Design review of an antibody Fv against ribosomal protein uS19c

The target was uS19c, a protein of the small subunit of the plastid ribosome. Its site comprised a helix rich in basic residues, with neighbouring loops and a short stretch of strand.

Target sequence: MTRSLKKNPFIAKHLLRKIAMLNTTWEKEIIVTWSRTSTIIPTMIGHTIAVHNGKEHFPIYITDRMVGHKLGEFSSTLNFRGHAKNDNRSRR

Starting Fv: VH: EVQLVQSGAEVKKPGSSVKVSCKASGYTFTKYEIHWVRQAPGQGLEWIGEIFLPTDTIKYNQKFKDRATLTVDKSTSTAYMELSSLRSEDTAVYYCARELGPDYYGFLGVWGQGTLVTVSS VL: DIQMTQSPSSVSASVGDRVTITCKASQSVDRELAWYQQKPGKSPKLLIYKAGTRASGVPSRFSDSGSGTDFTLTISSLQPEDFATYFCQQDVYDESTFGGGTKVEIK

In silico complex, binder last:
Amino acid sequence: MTRSLKKNPFIAKHLLRKIAMLNTTWEKEIIVTWSRTSTIIPTMIGHTIAVHNGKEHFPIYITDRMVGHKLGEFSSTLNFRGHAKNDNRSRR
Amino acid sequence: EVQLVQSGAEVKKPGSSVKVSCKASGYTFTKYEIHWVRQAPGQGLEWIGEIFLPTDTIKYNQKFKDRATLTVDKSTSTAYMELSSLRSEDTAVYYCARELGPDYYGFLGVWGQGTLVTVSS
Amino acid sequence: DIQMTQSPSSVSASVGDRVTITCKASQSVDRELAWYQQKPGKSPKLLIYKAGTRASGVPSRFSDSGSGTDFTLTISSLQPEDFATYFCQQDVYDESTFGGGTKVEIK
Repeated sequence: MTRSLKKNPFIAKHLLRKIAMLNTTWEKEIIVTWSRTSTIIPTMIGHTIAVHNGKEHFPIYITDRMVGHKLGEFSSTLNFRGHAKNDNRSRR
Repeated sequence: EVQLVQSGAEVKKPGSSVKVSCKASGYTFTKYEIHWVRQAPGQGLEWIGEIFLPTDTIKYNQKFKDRATLTVDKSTSTAYMELSSLRSEDTAVYYCARELGPDYYGFLGVWGQGTLVTVSS
Repeated sequence: DIQMTQSPSSVSASVGDRVTITCKASQSVDRELAWYQQKPGKSPKLLIYKAGTRASGVPSRFSDSGSGTDFTLTISSLQPEDFATYFCQQDVYDESTFGGGTKVEIK
């Protein structure tokens, strides 16, 4: 049975600094980042983090269920699929 | 108008200590981070450490951990770097630097003029 | 510990040349990389940060590309004032590190 290797979570230092600053000053502001690969940690819960998707920063409200996932998992570049299913309106 | 003004050049003997000052002006000192970086003659930039003032968190390059001490005086908006047990290879220009702005911590947008520290026997 | 490996260590070029400098991180820094220019006797100056954001007053001939571990600074048409040493920097991990520098010299 092969032992799995433990991974060190990647967390960009600028995110940690920004969250620490906002937590100590009680200011509400959207945290802007390019770090799609940063792991979400508990001190981020309740913040809104705008994660760059190549064109713009997409805002993500951090909940407890997101902890341990990467920020980029929640920054979508996909078009909404649901609008196409009321479809007949553009033709009729 | 944001400025970092450093103390003057120093000549030191091996085994002694040096304390370089960095006076900040033109911004709210306690909302930013100060870094210390050195450059030996003809060499590249070497990060010594940083103070993140919002939480008073200090981080050091492991190479300098036992010899470098970073401090601040908030009442005078002045940062200090002390390096002890000086050796000839510590001869360098020492810079203080502040990050670009509150949204971009760690990217060094404002630099002091540098302080030459010469260690010679 | 994260190492930043810059290449080349020097390049000889003429005014008008395209110059490309690379920086490789030993671990991913995502897009959180900065480039600095330093002229002899002067403090470093921030050129570019966060994957292509130019600092105030930096000409458009300076650009960068990359993410993760591999980054490139490009000077599209070298000018006389661009002869300097260039450094990359990461500040993502506990210890900030600089690349070894690339000296751009007149040919």

All structures and outcomes here came from computational prediction, and no affinity was measured. Binder residues carry H: or L: for the heavy or light chain, target residues have no prefix, and numbering is sequential along each chain.

Initially, H:Glu33, H:Glu50, H:Asp103 and L:Asp91 formed salt bridges with the helix's Lys13, Arg17 and Lys18, while H:Phe52 and H:Pro54 covered Met21. The light-chain loops lay against Phe10, Ala12, Trp34 and Ser35. Each trial modified the best design so far, the incumbent, and was compared with it.

Trial 1. L:R31Y with L:S96T left predicted binding about the same, and the starting design stayed. L:Tyr31 lay against Trp34 as the arginine had. New hydrogen bonds from L:Thr96 to Lys13 and from L:Glu32 to His14 brought no evident benefit.

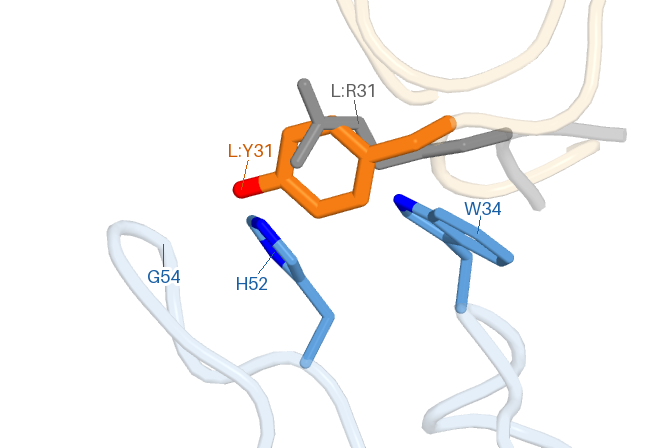
L:R31Y is shown with the old side chain gray, the new one orange, and target Trp34, His52 and Gly54 blue. Dashes in these pictures mark polar contacts in a single prediction; the discussion ignores those that don't recur across predictions.

Trial 2. H:F52L with L:E32K was predicted to weaken binding. H:Phe52 had rested on Arg17 and Met21, while L:Glu32 had grazed His14 and Trp34. The variant could not be placed reliably, so lost aromatic surface and added positive charge near a basic helix were only possible causes.

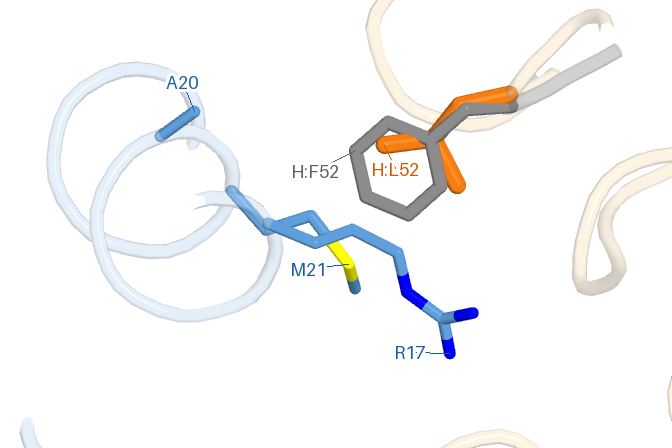
H:F52L is shown beside target Arg17, Ala20 and Met21.

Trial 3. Combining L:R31F and L:D91E made little difference to predicted binding, and neither was kept. L:Phe31 preserved the Trp34 contact. L:Glu91 lost the aspartate's packing against Lys13 but retained the salt bridge.

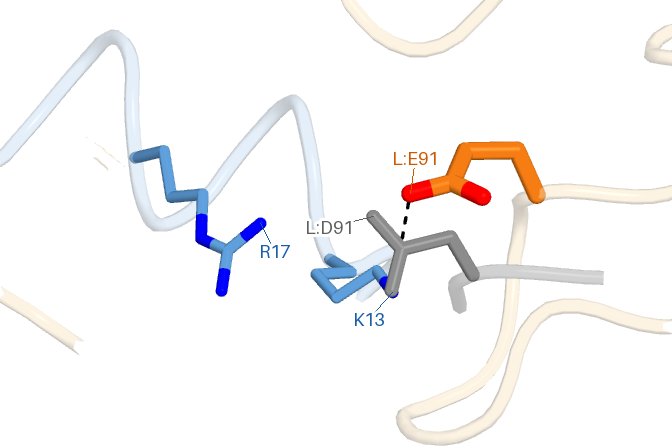
L:D91E is shown with target Lys13 and Arg17.

Trial 4. H:F52D with L:V92K was predicted to weaken binding greatly. No dependable pose emerged. Both substitutions put charges where hydrophobic side chains had packed, H:Phe52 against Arg17 and Met21 and L:Val92 against Phe10 and Ala12, and burying those charges was probably costly.

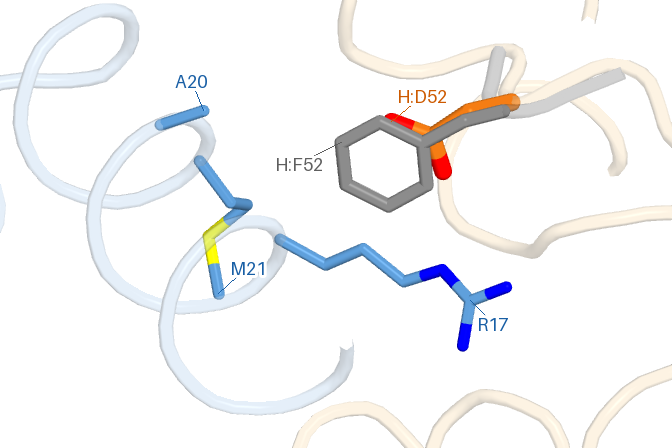
H:F52D is overlaid on the earlier pose beside target Arg17, Ala20 and Met21.

Trial 5. Weaker binding was predicted for H:F52Q with L:Y93Q. Flexible amides replaced two rings, one covering Arg17 and Met21 and the other Phe10. Lost packing was plausible, but the new pose was too uncertain to confirm it.

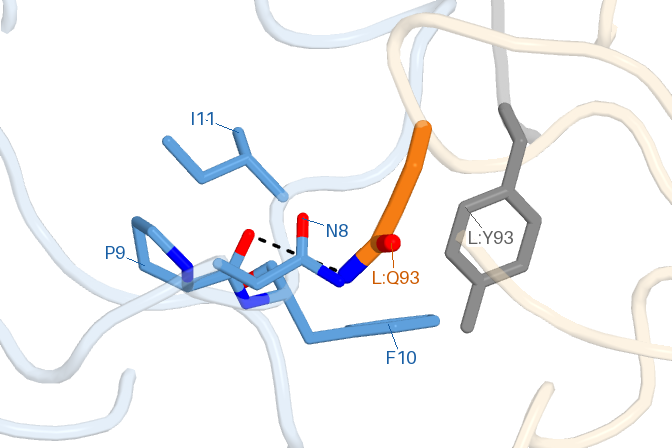
L:Y93Q is shown near target Pro9, Phe10 and Ile11.

Trial 6. Together, H:F52D and L:D30W were predicted to weaken binding severely. Besides removing the heavy-chain ring, they replaced a small acid that had hydrogen-bonded to Ser35, Thr37 and the Arg36 backbone. Tryptophan was unlikely to reproduce those bonds, although the variant gave no trustworthy pose.

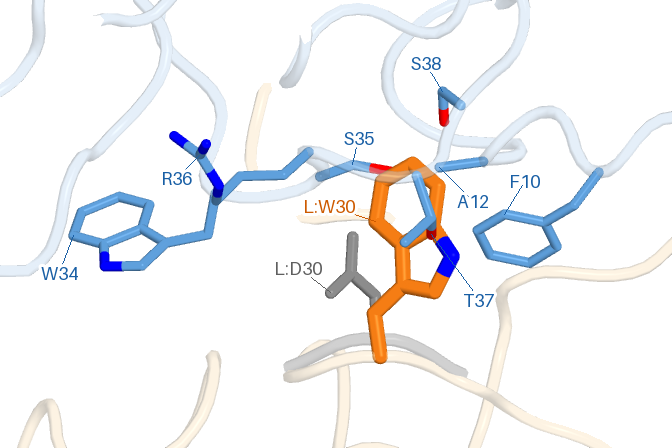
L:D30W is overlaid on the earlier pose near target Ser35, Arg36 and Thr37.

Trial 7. H:D103W with L:R31M left predicted binding essentially unchanged and was not adopted. H:Trp103 traded the Lys18 salt bridge for packing against Lys18 and Glu29. L:Met31 met Arg36 and His52 instead of Trp34, while L:Glu32 picked up Trp34 and the Ser35 backbone, so gains and losses may have cancelled.

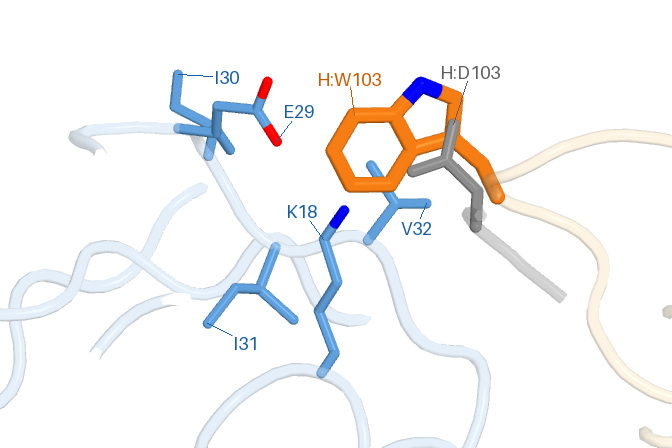
H:D103W is shown with target Lys18 and Glu29.

Trial 8. H:T55V, H:K59R and L:D30E were predicted to strengthen binding, and all three entered the incumbent. H:Val55 settled against Ala20, a small nonpolar residue that threonine had only brushed. H:Arg59 gained packing against Lys13, despite bringing positive charge near it and Arg17. L:Glu30 kept the Ser35 and Thr37 hydrogen bonds but lost the one to the Arg36 backbone. No single substitution could be credited.

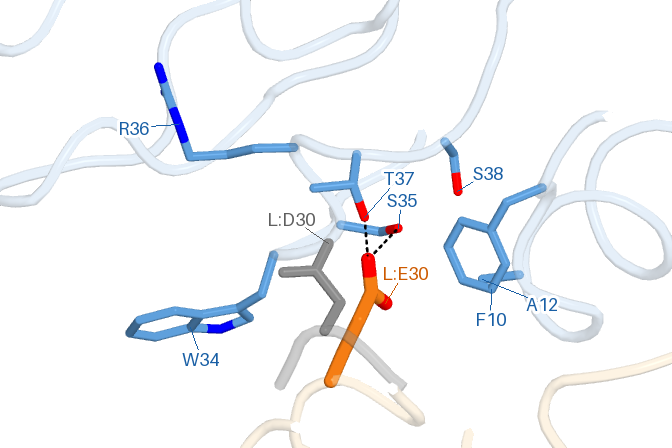
L:D30E is shown among target Phe10, Ser35, Arg36 and Thr37.

Trial 9. The reversions H:V55T and H:R59K, made with L:E32D, scarcely altered predicted binding, so the incumbent stood. H:Thr55 still met Ala20, H:Lys59 hardly reached Lys13, and L:Asp32 hydrogen-bonded to His14 where glutamate had packed. This hinted that L:Glu30 mattered in the previous gain, unless L:Asp32 compensated for the reversions.

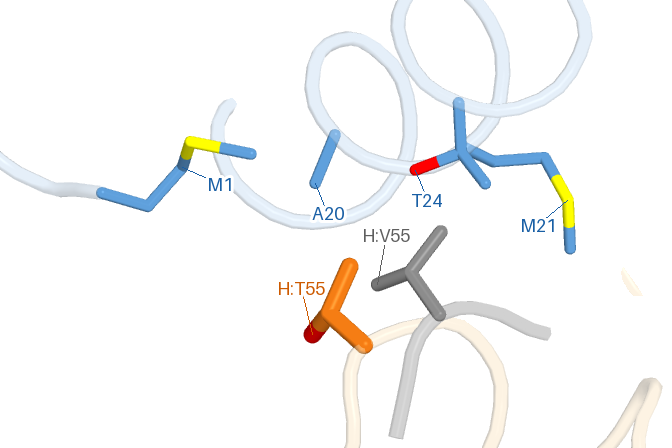
H:V55T is shown beside target Ala20, Met21 and Thr24.

Trial 10. Stronger binding was predicted for H:Y104G with L:V92Y, and both were carried forward. L:Tyr92 retained valine's contacts with Phe10 and Ala12 and its backbone hydrogen bond to Lys13, while reaching His14 and hydrogen-bonding to Ser35. A ring tipped with a hydroxyl seemed to suit this partly polar patch, even though the H:Asp103 bridge to Lys18 and the L:Glu30 bond to Ser35 disappeared. Neither H:Tyr104 nor H:Gly104 contacted the target steadily, but an effect on loop shape remained possible.

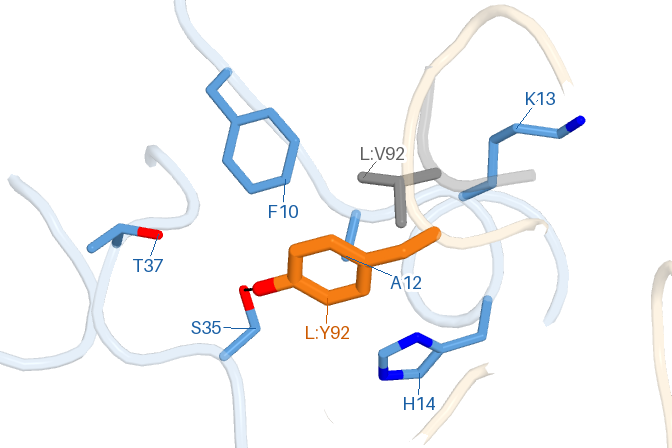
L:V92Y is shown with target Phe10, Ala12, His14 and Ser35.

Trial 11. H:E50D with H:Y105W was predicted to weaken binding sharply. H:Asp50 lost the salt bridges to Lys13 and Arg17, presumably because it was one methylene too short. H:Trp105 lay against His14 instead of Arg17 and Lys18. L:Asp91 also lost Arg17, and new bridges from H:Glu33 and H:Glu99 apparently did not compensate.

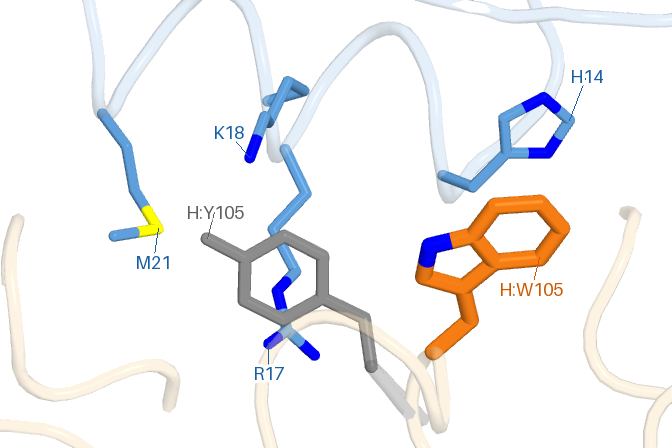
H:Y105W is shown near target His14, Arg17 and Lys18.

Trial 12. Pairing L:R31M with L:D91E weakened predicted binding. The Trp34 contact at L:Met31 and the bridges from L:Glu91 to Lys13 and Arg17 matched the incumbent's, while L:Glu30 lost Trp34 and L:Tyr92 gained a bond to Thr37. These contacts did not clearly explain the decline.

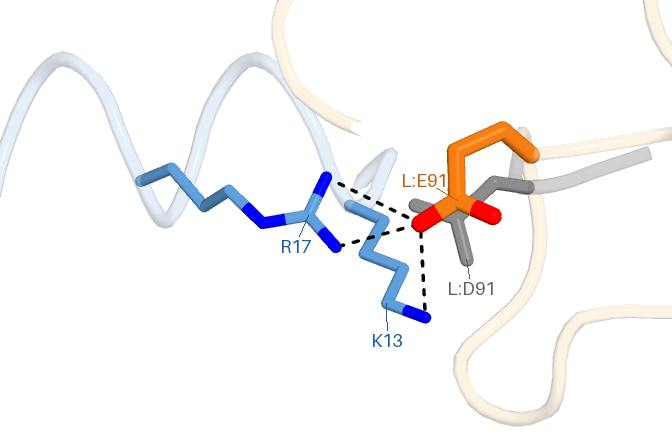
L:D91E is shown beside target Lys13 and Arg17.

Trial 13. H:F52M with L:R31N was predicted to weaken binding. H:Met52 kept Arg17 but exchanged Met21 for Ala20, and the short L:Asn31 scarcely reached Trp34, where arginine had packed. Either loss of coverage could have contributed.

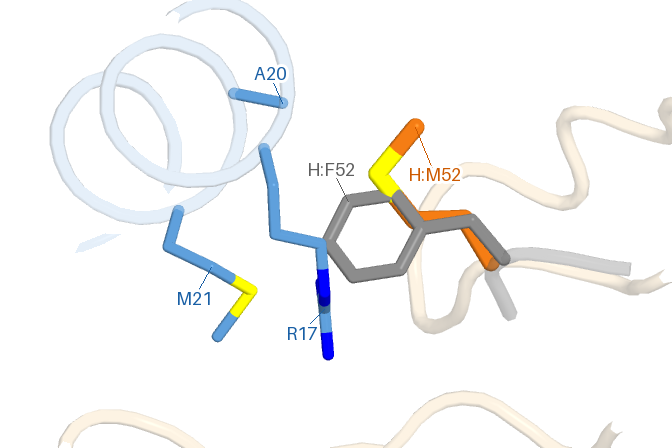
H:F52M is shown with target Arg17, Ala20 and Met21.

Trial 14. H:P54Q with L:E32Y was predicted to strengthen binding and became the incumbent. Where glutamate had packed only against His14, L:Tyr32 engaged both His14 and Trp34 and hydrogen-bonded to His14 and the Trp34 backbone, a plausible fit for a polar aromatic residue. H:Gln54 loosened proline's contact with Met21, which H:Pro102 took up. H:Tyr105 shifted from Arg17 and Lys18 to His14, and H:Phe52 left Arg17. The two substitutions' contributions could not be separated.

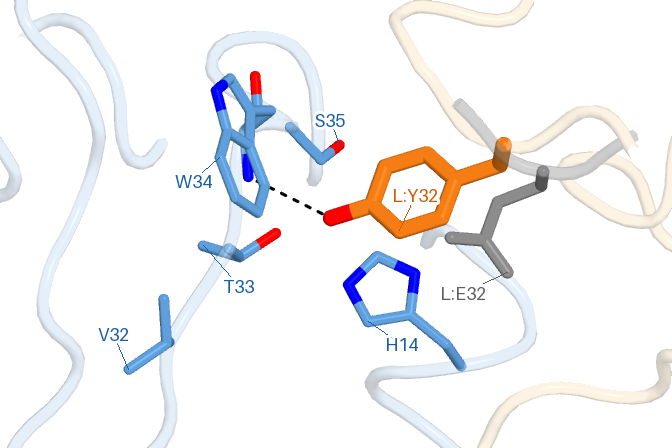
L:E32Y is shown with target His14, Trp34 and Ser35.

Trial 15. Much weaker binding was predicted for L:Y32P, L:D91Y and L:S96D. L:Pro32 still touched Trp34 but lost His14 and both hydrogen bonds. L:Tyr91 replaced two salt bridges with packing against Lys13 and His14, and H:Glu50 lost Arg17. New bridges from L:Asp96 to Lys13 and H:Glu99 to Arg17 seemed insufficient.

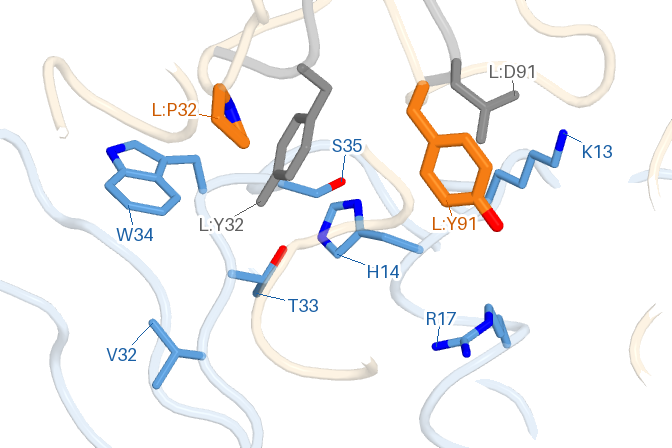
L:Y32P and L:D91Y are shown among target Lys13, His14, Arg17 and Trp34.

Trial 16. H:G104A with L:D91A was predicted to weaken binding greatly. L:Ala91 could not bridge Lys13 and Arg17, while H:Ala104, like glycine, made no lasting target contact. The missing acid was the likelier cause, although it was not tested alone.

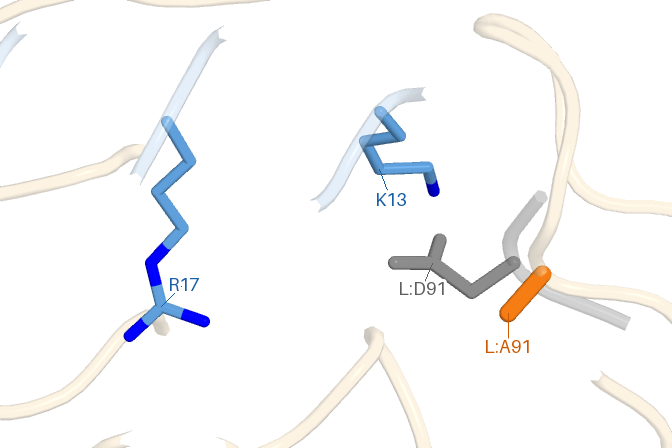
L:D91A is shown near target Lys13 and Arg17.

Trial 17. With H:G104Y and L:Y92W, predicted binding weakened. L:Trp92 kept tyrosine's packing and added His14 but lost the Ser35 hydrogen bond, suggesting that bulk alone was not enough. H:Tyr104 stayed off the target, yet may have disturbed its loop, since H:Pro102 left Met21 and H:Tyr105 moved from His14 to Arg17. L:Arg31 also lost Trp34.

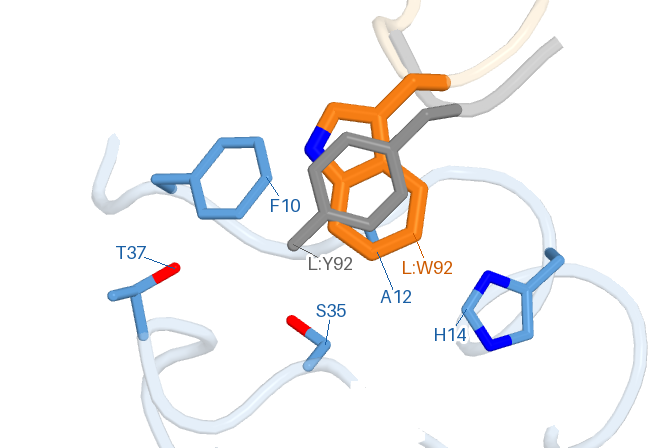
L:Y92W is shown with target Phe10, Ala12, His14 and Ser35.

Trial 18. H:P102H, H:D103Y and H:G106E were predicted to weaken binding. H:His102 gave up proline's Met21 contact, and H:Tyr103 lost aspartate's marginal contact with Lys18. H:Glu106 gained packing against His14 and Arg17, but replacing both a proline and a glycine may have strained the loop.

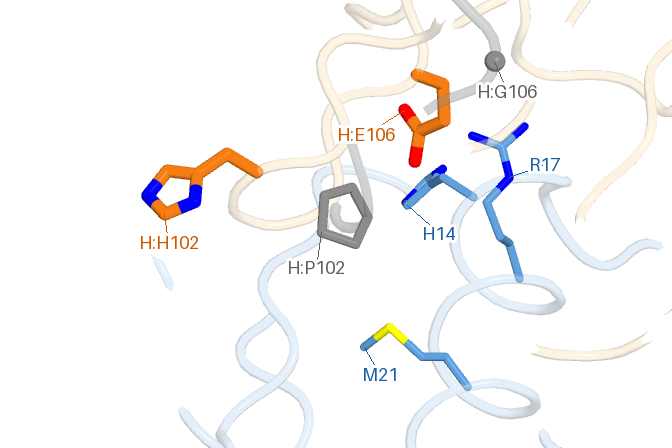
H:G106E and H:P102H are shown beside target His14, Arg17 and Met21.

The best design came from trial 14 and carried H:P54Q, H:T55V, H:K59R, H:Y104G, L:D30E, L:E32Y and L:V92Y. It was predicted to bind far more strongly than the start, with moderate confidence in the modelled interface.

Final Fv: VH: EVQLVQSGAEVKKPGSSVKVSCKASGYTFTKYEIHWVRQAPGQGLEWIGEIFLQVDTIRYNQKFKDRATLTVDKSTSTAYMELSSLRSEDTAVYYCARELGPDGYGFLGVWGQGTLVTVSS VL: DIQMTQSPSSVSASVGDRVTITCKASQSVERYLAWYQQKPGKSPKLLIYKAGTRASGVPSRFSDSGSGTDFTLTISSLQPEDFATYFCQQDYYDESTFGGGTKVEIK

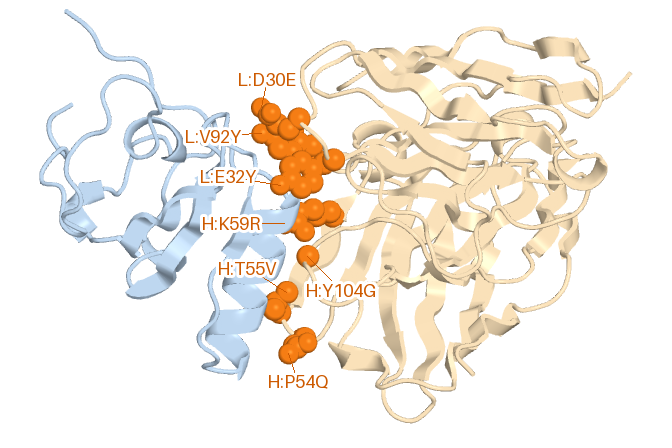
The final complex is shown with the target pale blue, the binder pale orange and the changed side chains as orange spheres.

The predictions favored acids around target Lys13 and Arg17, supplied by H:Glu33, H:Glu50 and L:Asp91. Beside them, they favored rings that could both pack and hydrogen-bond: L:Tyr32 at His14 and Trp34, and L:Tyr92 at Phe10, Ala12 and Ser35. L:Tyr93 also covered Phe10, the long L:Arg31 and L:Lys50 lay against Trp34, and the compact, nonpolar H:Val55 and H:Pro102 met Ala20 and Met21. The predictions argued against shortening H:Glu50, neutralizing L:Asp91, replacing the interface tyrosines or putting charge against Phe10 and Ala12. Every variant lacking H:Phe52 also fared worse, although that ring was not a main contact in the final model. Because substitutions always came in groups, these preferences remained inferences about individual positions.